# Reshaping a nanobody against HypA

The starting design is a nanobody whose three binding loops, the CDRs, lie across a helix and a neighbouring strand of HypA, a hydrogenase maturation factor from Pseudomonadota. All structures here are computed rather than measured, so every effect on binding is a prediction.

Target sequence: MHELAVCQSVIRQAEAVAREHGARGITRIRLRIGVLSGVEPELLARAFPLAQAGTLAEGASLEMESLPVRVVCNRCEAESEVPANRLLCGVCGDWQTRVISGEEMLLESLELVTAEEGEHV

Starting nanobody: DVQLQASGGGSVQAGGSLRLSCVASQNVSGFLQLGWYRQVPGSQRERVALIWAGETEYAGSVEGRFTISRDNAKNSIYLQMNNLKPEDSAVYYCRATGFGDYWGQGTQVTVSS

Here is the predicted structure of the unmutated complex.
Amino acid sequence: MHELAVCQSVIRQAEAVAREHGARGITRIRLRIGVLSGVEPELLARAFPLAQAGTLAEGASLEMESLPVRVVCNRCEAESEVPANRLLCGVCGDWQTRVISGEEMLLESLELVTAEEGEHV
Amino acid sequence: DVQLQASGGGSVQAGGSLRLSCVASQNVSGFLQLGWYRQVPGSQRERVALIWAGETEYAGSVEGRFTISRDNAKNSIYLQMNNLKPEDSAVYYCRATGFGDYWGQGTQVTVSS
């Protein structure tokens, strides 16, 4: 049930933002999901209808895109997109890299329904 | 914009304890993930602890010894580190993700044998 708990956390944050803007509902939630996050988008999508019931996000669509793995090289300072199982600099091939993206989940945007008409956040 | 300020690092002998703190310029309850990472010079940064979806997750190397927590009233995230070992020596960074991806500046932990 990790994916259900993730959906509930996403909806909770989306609701907090919606209430801050005086919204009466959420119509769309856009997420970016890191390849290294441990979250499976298909399982998240299956859990979302259960999590959204009875919330401000009831009826909302969930859109998900991947966050690729990006590293920065300690040798040449280049940033590059790399395979998750091979964290080498995409420019010089050096192994001394730092992961800068791909382990996280981001709430990219919300579509809201307010008294002042739909807002994007 | 969100700023994270990490502190609490220092030098300690093996077996000792430290508590790291990270203060956010905005409410920490508004983030999806709150975590601590560490990096030894010349190595890749690794995730040490994470608060996500009402649960905590830990790297296997620190499970049972480290505890991540938060205090929403103080906009703070903590890492309690017990039974420290020399291999725990690293720069520790806090991180918060949600409508953005923010990192603290790091705090050095040095564990001597």
């Amino acid at each position: 049930m990790h994916e259900l708990a993730v959906c509930q956390s996403v909806i909770r944050q989306a609701e907090a933002v919606a209430r801050e803007h005086g919204a009466r509902g959420i119509t769309r939630i856009r997420l970016r999901i890191g390849v290294l996050s441990g979250v499976e988008p298909e399982l998240l999508a299956r859990a979302f209808p259960l999590a959204q019931a009875g919330t401000l996000a009831e009826g909302a669509s969930l859109e998900m895109e991947s966050l690729p793995v990006r590293v920065v090289c300690n040798r040449c300072e280049a940033e590059s997109e790399v395979p998750a199982n091979r964290l080498l600099c995409g420019v010089c091939g050096d192994w001394q890299t730092r992961v800068i993206s791909g382990e996280e989940m981001l709430l990219e945007s919300l579509e809201l329904v307010t008294a002042e008409e739909g807002e994007h956040v | 914009d969100v700023q994270l300020q990490a502190s609490g690092g220092g030098s300690v002998q093996a077996g000792g304890s430290l508590r790291l703190s990270c203060v956010a310029s905005q409410n920490v309850s508004g983030f999806l993930q709150l975590g601590w990472y560490r990096q030894v010079p010349g190595s890749q940064r690794e995730r040490v602890a994470l608060i996500w979806a009402g649960e905590t997750e830990y790297a296997g190397s620190v499970e049972g010894r480290f505890t991540i927590s938060r205090d929403n009233a103080k906009n703070s995230i903590y890492l309690q580190m017990n039974n420290l070992k020399p291999e725990d020596s690293a720069v520790y960074y806090c991180r918060a993700t949600g409508f953005g991806d923010y990192w603290g500046q790091g705090t050095q932990v040095t564990v001597s044998s």

Residues are numbered sequentially along each chain, not by an antibody scheme. CDR1 reaches the target's helix around Val10 and Gln13, and CDR2 sits by Ala5 and Val6. CDR3 runs along the target's strand from Glu104 to Leu107, while the framework brushes the target's Thr97 and Arg98. Each mutant is compared with the parent sequence, meaning the best design so far.

## F99M

What happens when Phe99 in the binder's CDR3 becomes methionine? The modelled interaction gets stronger. The ring lay against the target's Val17, Val121 and the stretch from Leu107 to Leu110, whereas methionine touches only Leu107. A flexible chain may fit more easily, though the contacts alone do not explain the gain. F99M joins the parent sequence.

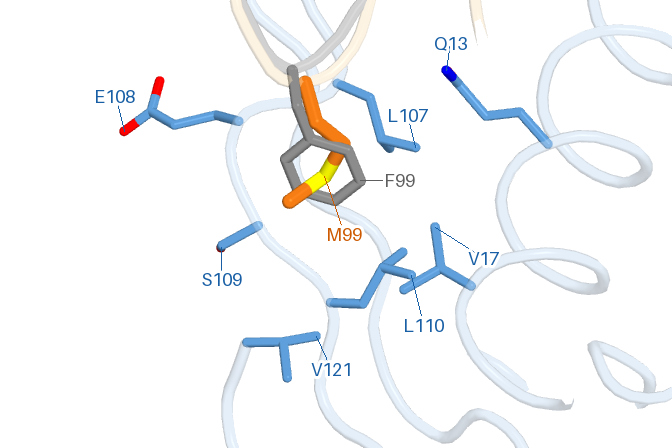
F99M near the target's Val17 and Leu107, with the old side chain gray, the new one orange and target residues blue. Here and below, any dashes link polar atoms that lie close in one sampled model; the text counts only contacts that most of the models share.

## G98P

And if its CDR3 neighbour, Gly98, becomes proline? The mutant is far less likely to bind, by the model, which cannot place it reliably. Glycine made a backbone-to-backbone hydrogen bond with the target's Leu107. Proline has no amide hydrogen and restricts the backbone, either of which could disrupt that pairing. Glycine stays.

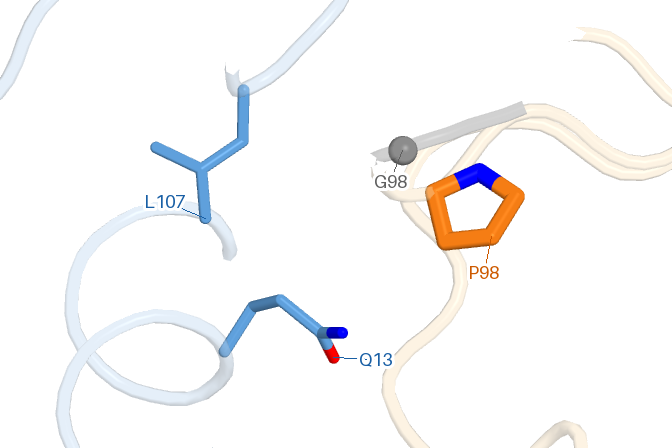
G98P with the target's Gln13 and Leu107.

## L32A

How does alanine fare in place of Leu32 in CDR1? It is predicted to bind much more weakly, with no dependable placement. Leucine rested against the target's Val10, Gln13 and Met105, bridging helix and strand. A methyl group probably cannot fill that space, and leucine is retained.

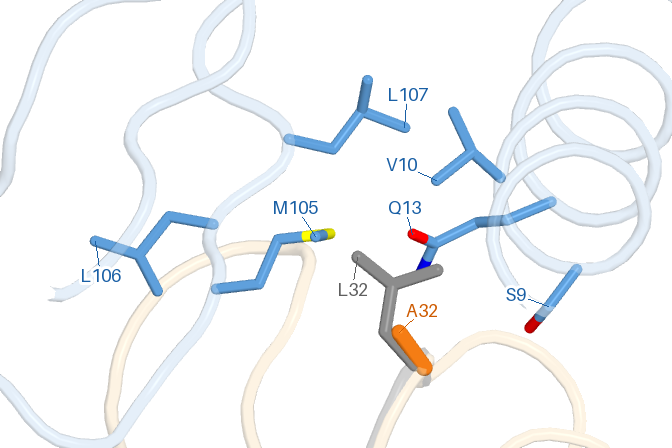
L32A laid onto the earlier design's pose, near the target's Val10, Gln13 and Met105.

## G30L and W52L

What follows from leucines at both Gly30 in CDR1 and Trp52 in CDR2? The modelled interaction gets much stronger. The binder's Leu30 keeps the backbone hydrogen bond to the target's Gln13 and adds nonpolar contact with Ala16. Leu52 meets the target's His2 and Val6, where tryptophan met Val6, Val39 and Met105.

The binder's Gln33 also gains a hydrogen bond to the target's Glu103 backbone and settles against Glu104 and Met105. Perhaps removing the bulky ring lets it approach, but neither change can be credited separately. Both enter the parent sequence.

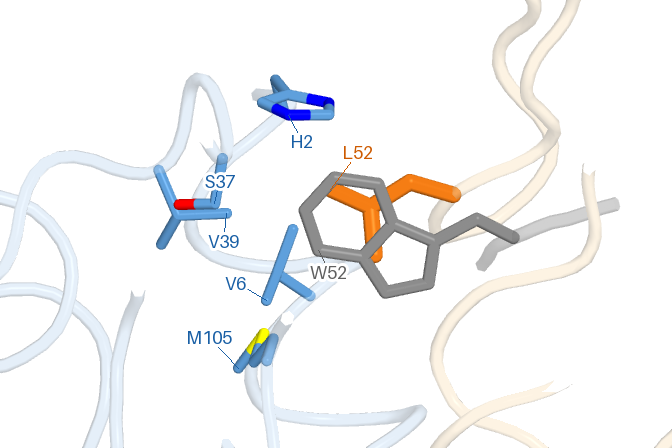
W52L with the target's His2, Val6, Val39 and Met105.

## S29N

Does it matter whether CDR1 carries Ser29 or asparagine? The predicted binding is about the same. Both small polar side chains only graze the target's Arg12, which suggests little is at stake at this edge. The parent sequence keeps serine.

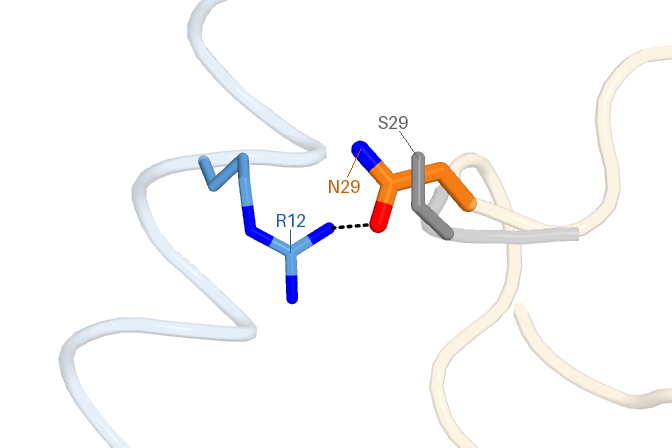
S29N beside the target's Arg12.

## L52Q and R95K

Suppose Leu52 in CDR2 becomes glutamine and Arg95 in CDR3 becomes lysine: what then? The pair is far inferior by the score, and its position is uncertain. Leucine lay against the target's His2 and Val6, and arginine formed a salt bridge with Glu104. One change makes a greasy contact polar and the other reshapes a charged one, so either could be responsible. Neither is kept.

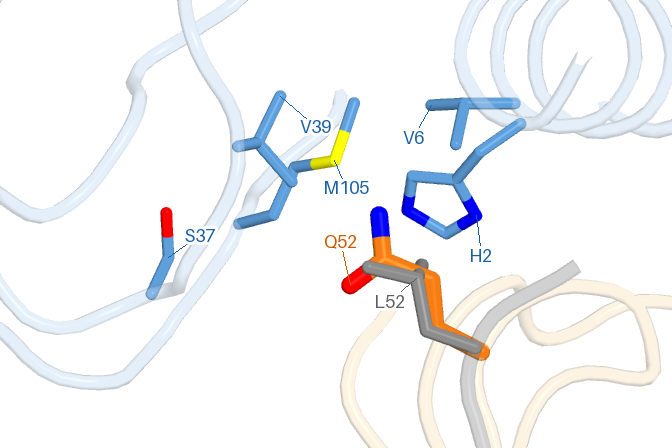
L52Q laid onto the earlier design's pose, near the target's His2 and Val6.

## F31L

What does leucine do in place of Phe31 in CDR1? This mutant is predicted to bind more tightly. Phenylalanine skimmed the target's Ser9 and Gln13, leucine skims only Gln13, and the binder's Gln44 loses contact with the target's Arg98. The smaller residue might help the loop settle, but the contacts offer no clear reason. F31L is carried forward.

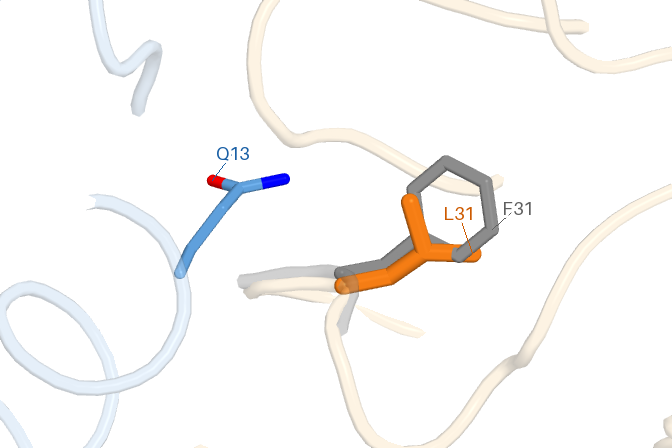
F31L beside the target's Gln13.

## E55D

What comes of shortening Glu55 in CDR2 to aspartate? The modelled interaction is essentially unchanged. Both acids lie against the target's His2 and hydrogen-bond to it, so either length apparently reaches. Glutamate remains.

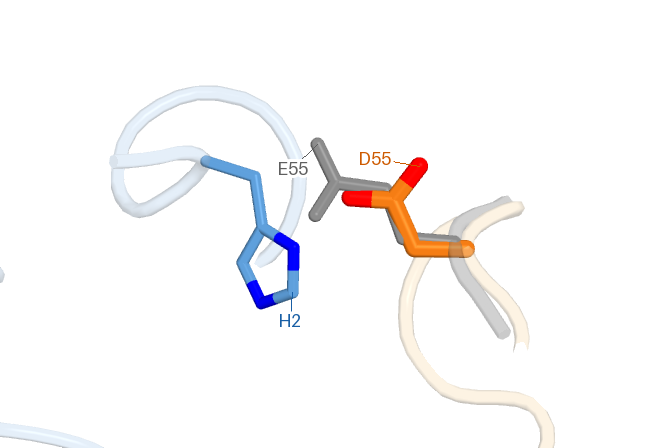
E55D with the target's His2.

## L32M

How does methionine compare with the binder's Leu32? It is far less likely to bind, by the model, and finds no trustworthy position. In the parent sequence, leucine nestles among the target's Ser9, Val10 and Met105. Methionine is similarly sized and nonpolar but unbranched, so the site seems to select for shape as well. Leucine stays.

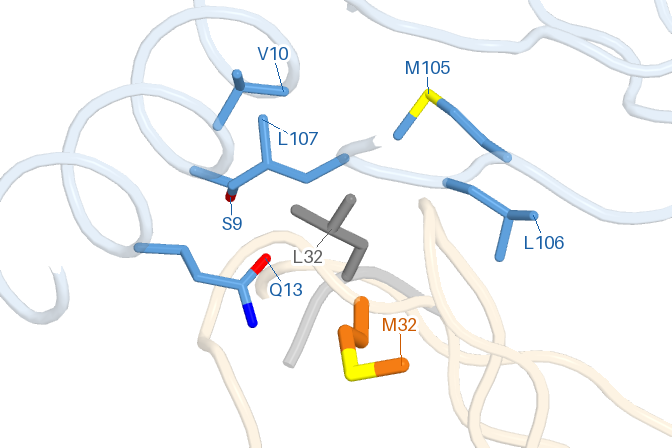
L32M laid onto the earlier design's pose, near the target's Ser9, Val10 and Met105.

## R95K

What does lysine at the binder's Arg95 do by itself? Predicted binding is much weaker, and the placement becomes unreliable. Lysine keeps the charge, but the salt bridge to the target's Glu104 may need arginine's reach and broad guanidinium group. This change could account for the earlier loss with L52Q, leaving that glutamine's own effect unknown. Arginine is retained.

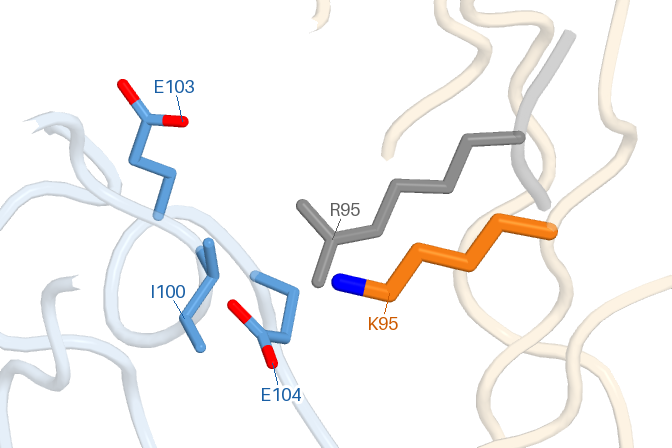
R95K with the target's Ile100, Glu103 and Glu104.

## E55H and T97I

What if histidine replaces Glu55 in CDR2 while isoleucine replaces Thr97 in CDR3? The mutant is far inferior by the score and cannot be docked with confidence. Glutamate hydrogen-bonded to the target's His2, while threonine bonded to the Met105 backbone and touched Leu106. Both an acid and a hydroxyl are gone, so the cause is ambiguous. Both changes are dropped.

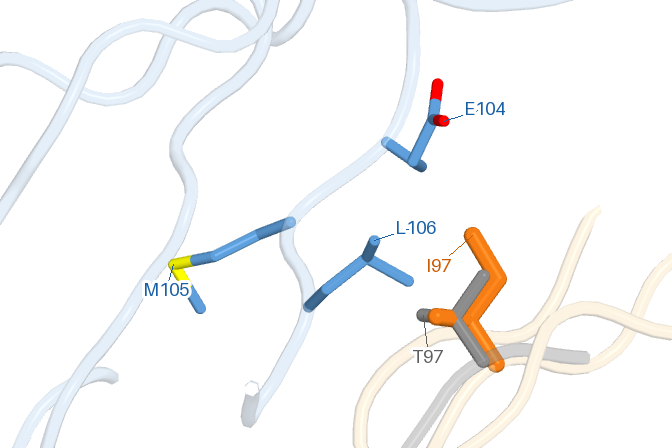
T97I with the target's Glu104, Met105 and Leu106.

## T97V

And with valine alone at the binder's Thr97? The modelled interaction gets much weaker. Valine has nearly threonine's shape and contacts the target's Glu104 and Leu106, but the hydrogen bond to Met105 disappears. Elsewhere, the binder's Leu32 gains the target's Leu107, while Gln33 loses its packing against Met105 and Leu52 leaves Val6. The hydroxyl, which isoleucine also lacks, probably holds the loop in register. Threonine stays.

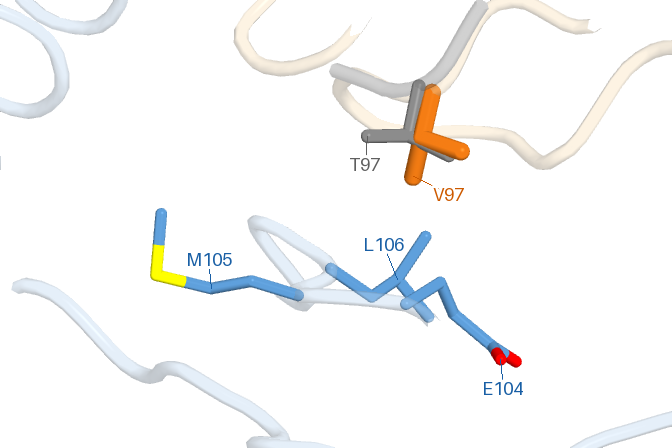
T97V with the target's Glu104, Met105 and Leu106.

## L32Y and G100K

Where do tyrosine for Leu32 in CDR1 and lysine for Gly100 in CDR3 lead? They give much weaker predicted binding and no credible arrangement. Tyrosine may crowd leucine's site among the target's Ser9, Val10 and Met105, while lysine adds bulk and charge where glycine hardly reached Leu106. Earlier results cast suspicion on position 32 without clearing the lysine. Neither is adopted.

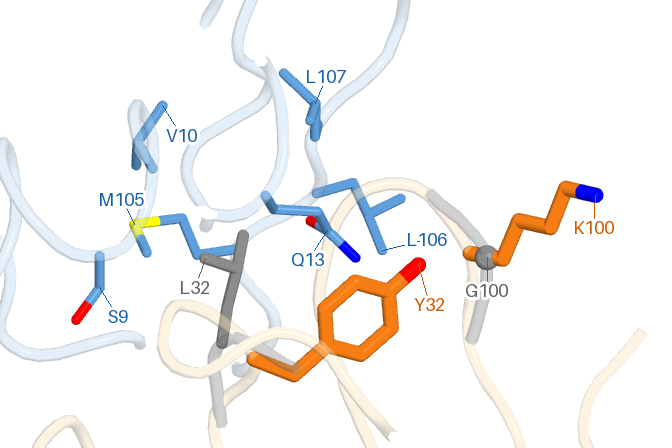
L32Y and G100K laid onto the earlier design's pose, with the target's Val10, Met105 and Leu106.

## Q33V

What is the effect of valine at Gln33 in CDR1? By the model, binding becomes far less likely, and the docking is doubtful. Glutamine hydrogen-bonded to the backbone of the target's Glu103 and Met105 and lay against Glu104 and Met105. Valine's short, nonpolar side chain cannot offer such bonds, a plausible cause. Glutamine is kept.

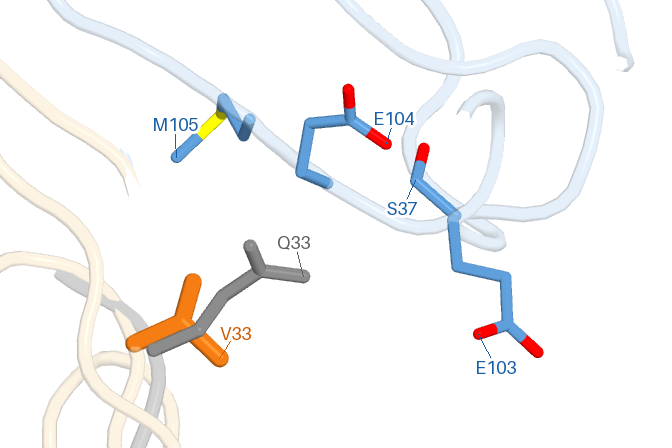
Q33V with the target's Glu103, Glu104 and Met105.

## M99T

How does threonine do at Met99 in CDR3? It comes out about level by the score. Both residues touch the target's Leu107, so a long side chain seems unnecessary. Framework contacts shuffle: the binder's Gln44 trades the target's Thr97 for Val72 and Arg98, Tyr37 stops leaning on Glu103, and Arg45 moves away from the like-charged Arg98. Methionine remains.

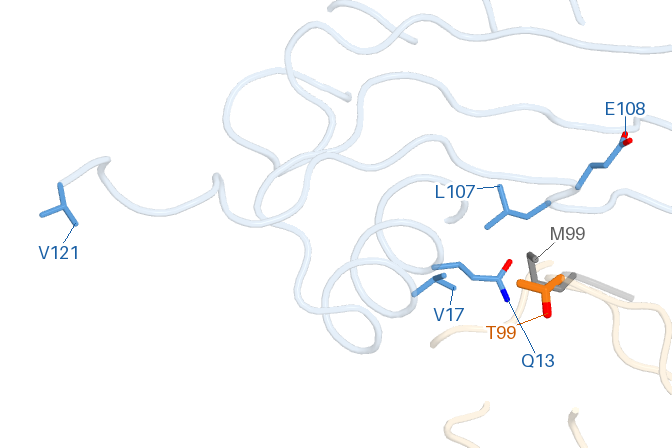
M99T with the target's Val17, Leu107 and Val121.

## S29Q and L32A

Within CDR1, what results from glutamine at Ser29 together with alanine at Leu32? The mutant is predicted to bind far more weakly, with no secure placement. Serine was only in glancing contact with the target's Arg12, whereas leucine sat among Ser9, Val10 and Met105. Given the earlier L32A result, alanine is the likelier cause. The parent sequence stands.

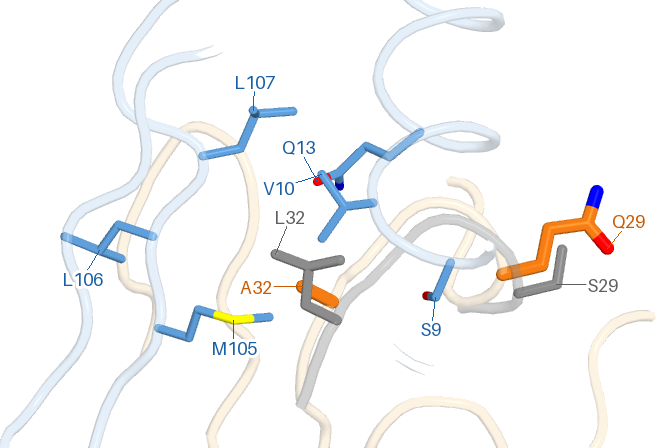
L32A and S29Q, with the target's Ser9, Val10 and Met105.

## Q33M and M99F

What happens with methionine at the binder's Gln33 and phenylalanine back at Met99? The modelled interaction weakens greatly. Met33 still lies against the target's Glu104 and Met105 but lacks glutamine's hydrogen bonds, and the binder's Tyr37 loses its bond to Glu103. Phe99 reaches beyond the target's Leu107 to Val17, Glu108 and Leu110, evidently without compensating. Neither change is kept.

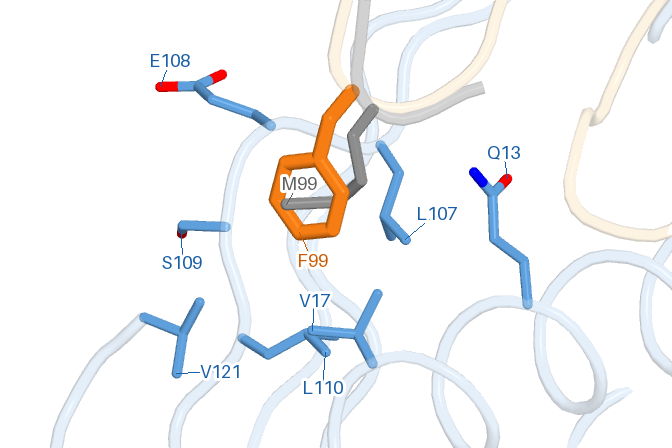
M99F with the target's Val17, Leu107, Glu108 and Leu110.

## Q33M

What about methionine at the binder's Gln33 alone? It too is far inferior by the score. Contact with the target's Glu104 and Met105 survives, but the hydrogen bonds to the backbone vanish. The binder's Tyr37 also stops leaning on the target's Glu103, while Gln44 gains Arg98. Together with valine, this points to glutamine's amide as the important feature, and glutamine stays.

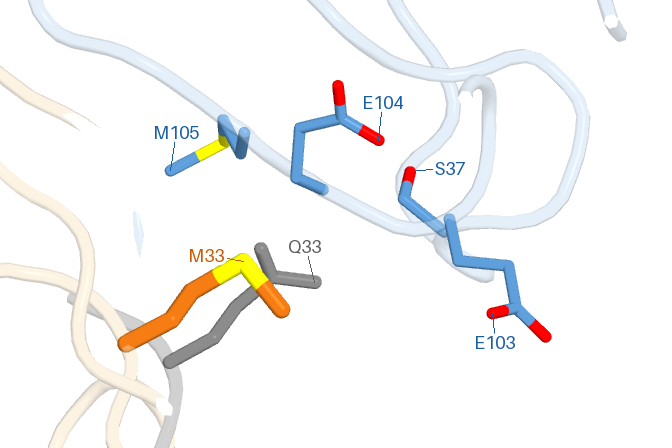
Q33M with the target's Glu103, Glu104 and Met105.

## Q33M and M99W

How does the binder fare with methionine at Gln33 and tryptophan at Met99? Predicted binding is again much weaker. Tryptophan spreads over the target's Val17 and Leu107 through Leu110, but Met33 touches Glu104 and Met105 without hydrogen bonds, and the binder's Tyr37 loses Glu103 altogether. Since Q33M is costly alone, tryptophan's own effect is unclear. Both are discarded.

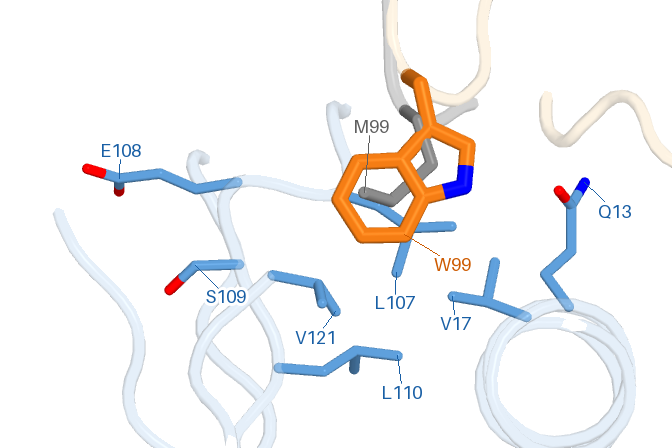
M99W with the target's Val17 and Leu107 through Leu110.

## What HypA asks of a binder

The best design carries G30L, F31L, W52L and F99M. It is predicted to bind much more tightly than the start, with a confidently modelled interface.

Final nanobody: DVQLQASGGGSVQAGGSLRLSCVASQNVSLLLQLGWYRQVPGSQRERVALILAGETEYAGSVEGRFTISRDNAKNSIYLQMNNLKPEDSAVYYCRATGMGDYWGQGTQVTVSS

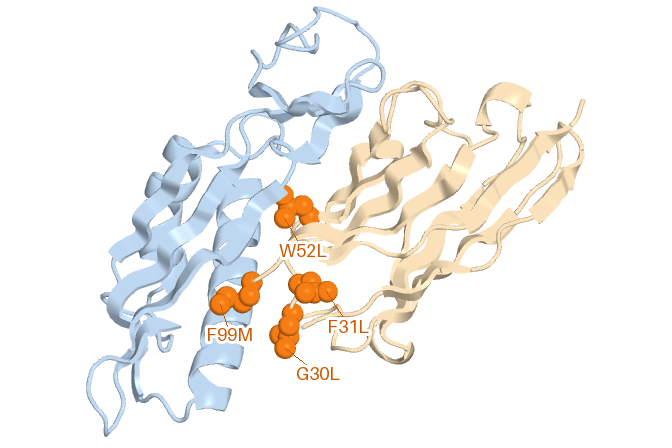
The whole final complex, with the target pale blue, the binder pale orange and side chains that differ from the start as orange spheres.

Along the target's strand from Glu103 to Leu107, the predictions favor precise polar partners. The binder's Gln33 and Thr97 supply an amide and a hydroxyl for the target's backbone, Gly98 pairs with Leu107, and Arg95 forms the salt bridge to Glu104.

Against the helix, they favor leucine. The binder's Leu32 fits between the target's Val10 and Met105, Leu30 and Leu52 help as a pair by Ala16 and Val6, and leucine outdoes phenylalanine at position 31. There is more latitude at the edges: serine or asparagine at binder position 29, either acid at 55, and methionine or threonine at 99.

The predictions argue against nonpolar replacements at binder positions 33 and 97, lysine at 95, proline at 98, and shrinking or reshaping Leu32. They also give no reason to add aromatic bulk at 99 merely to touch more of the target.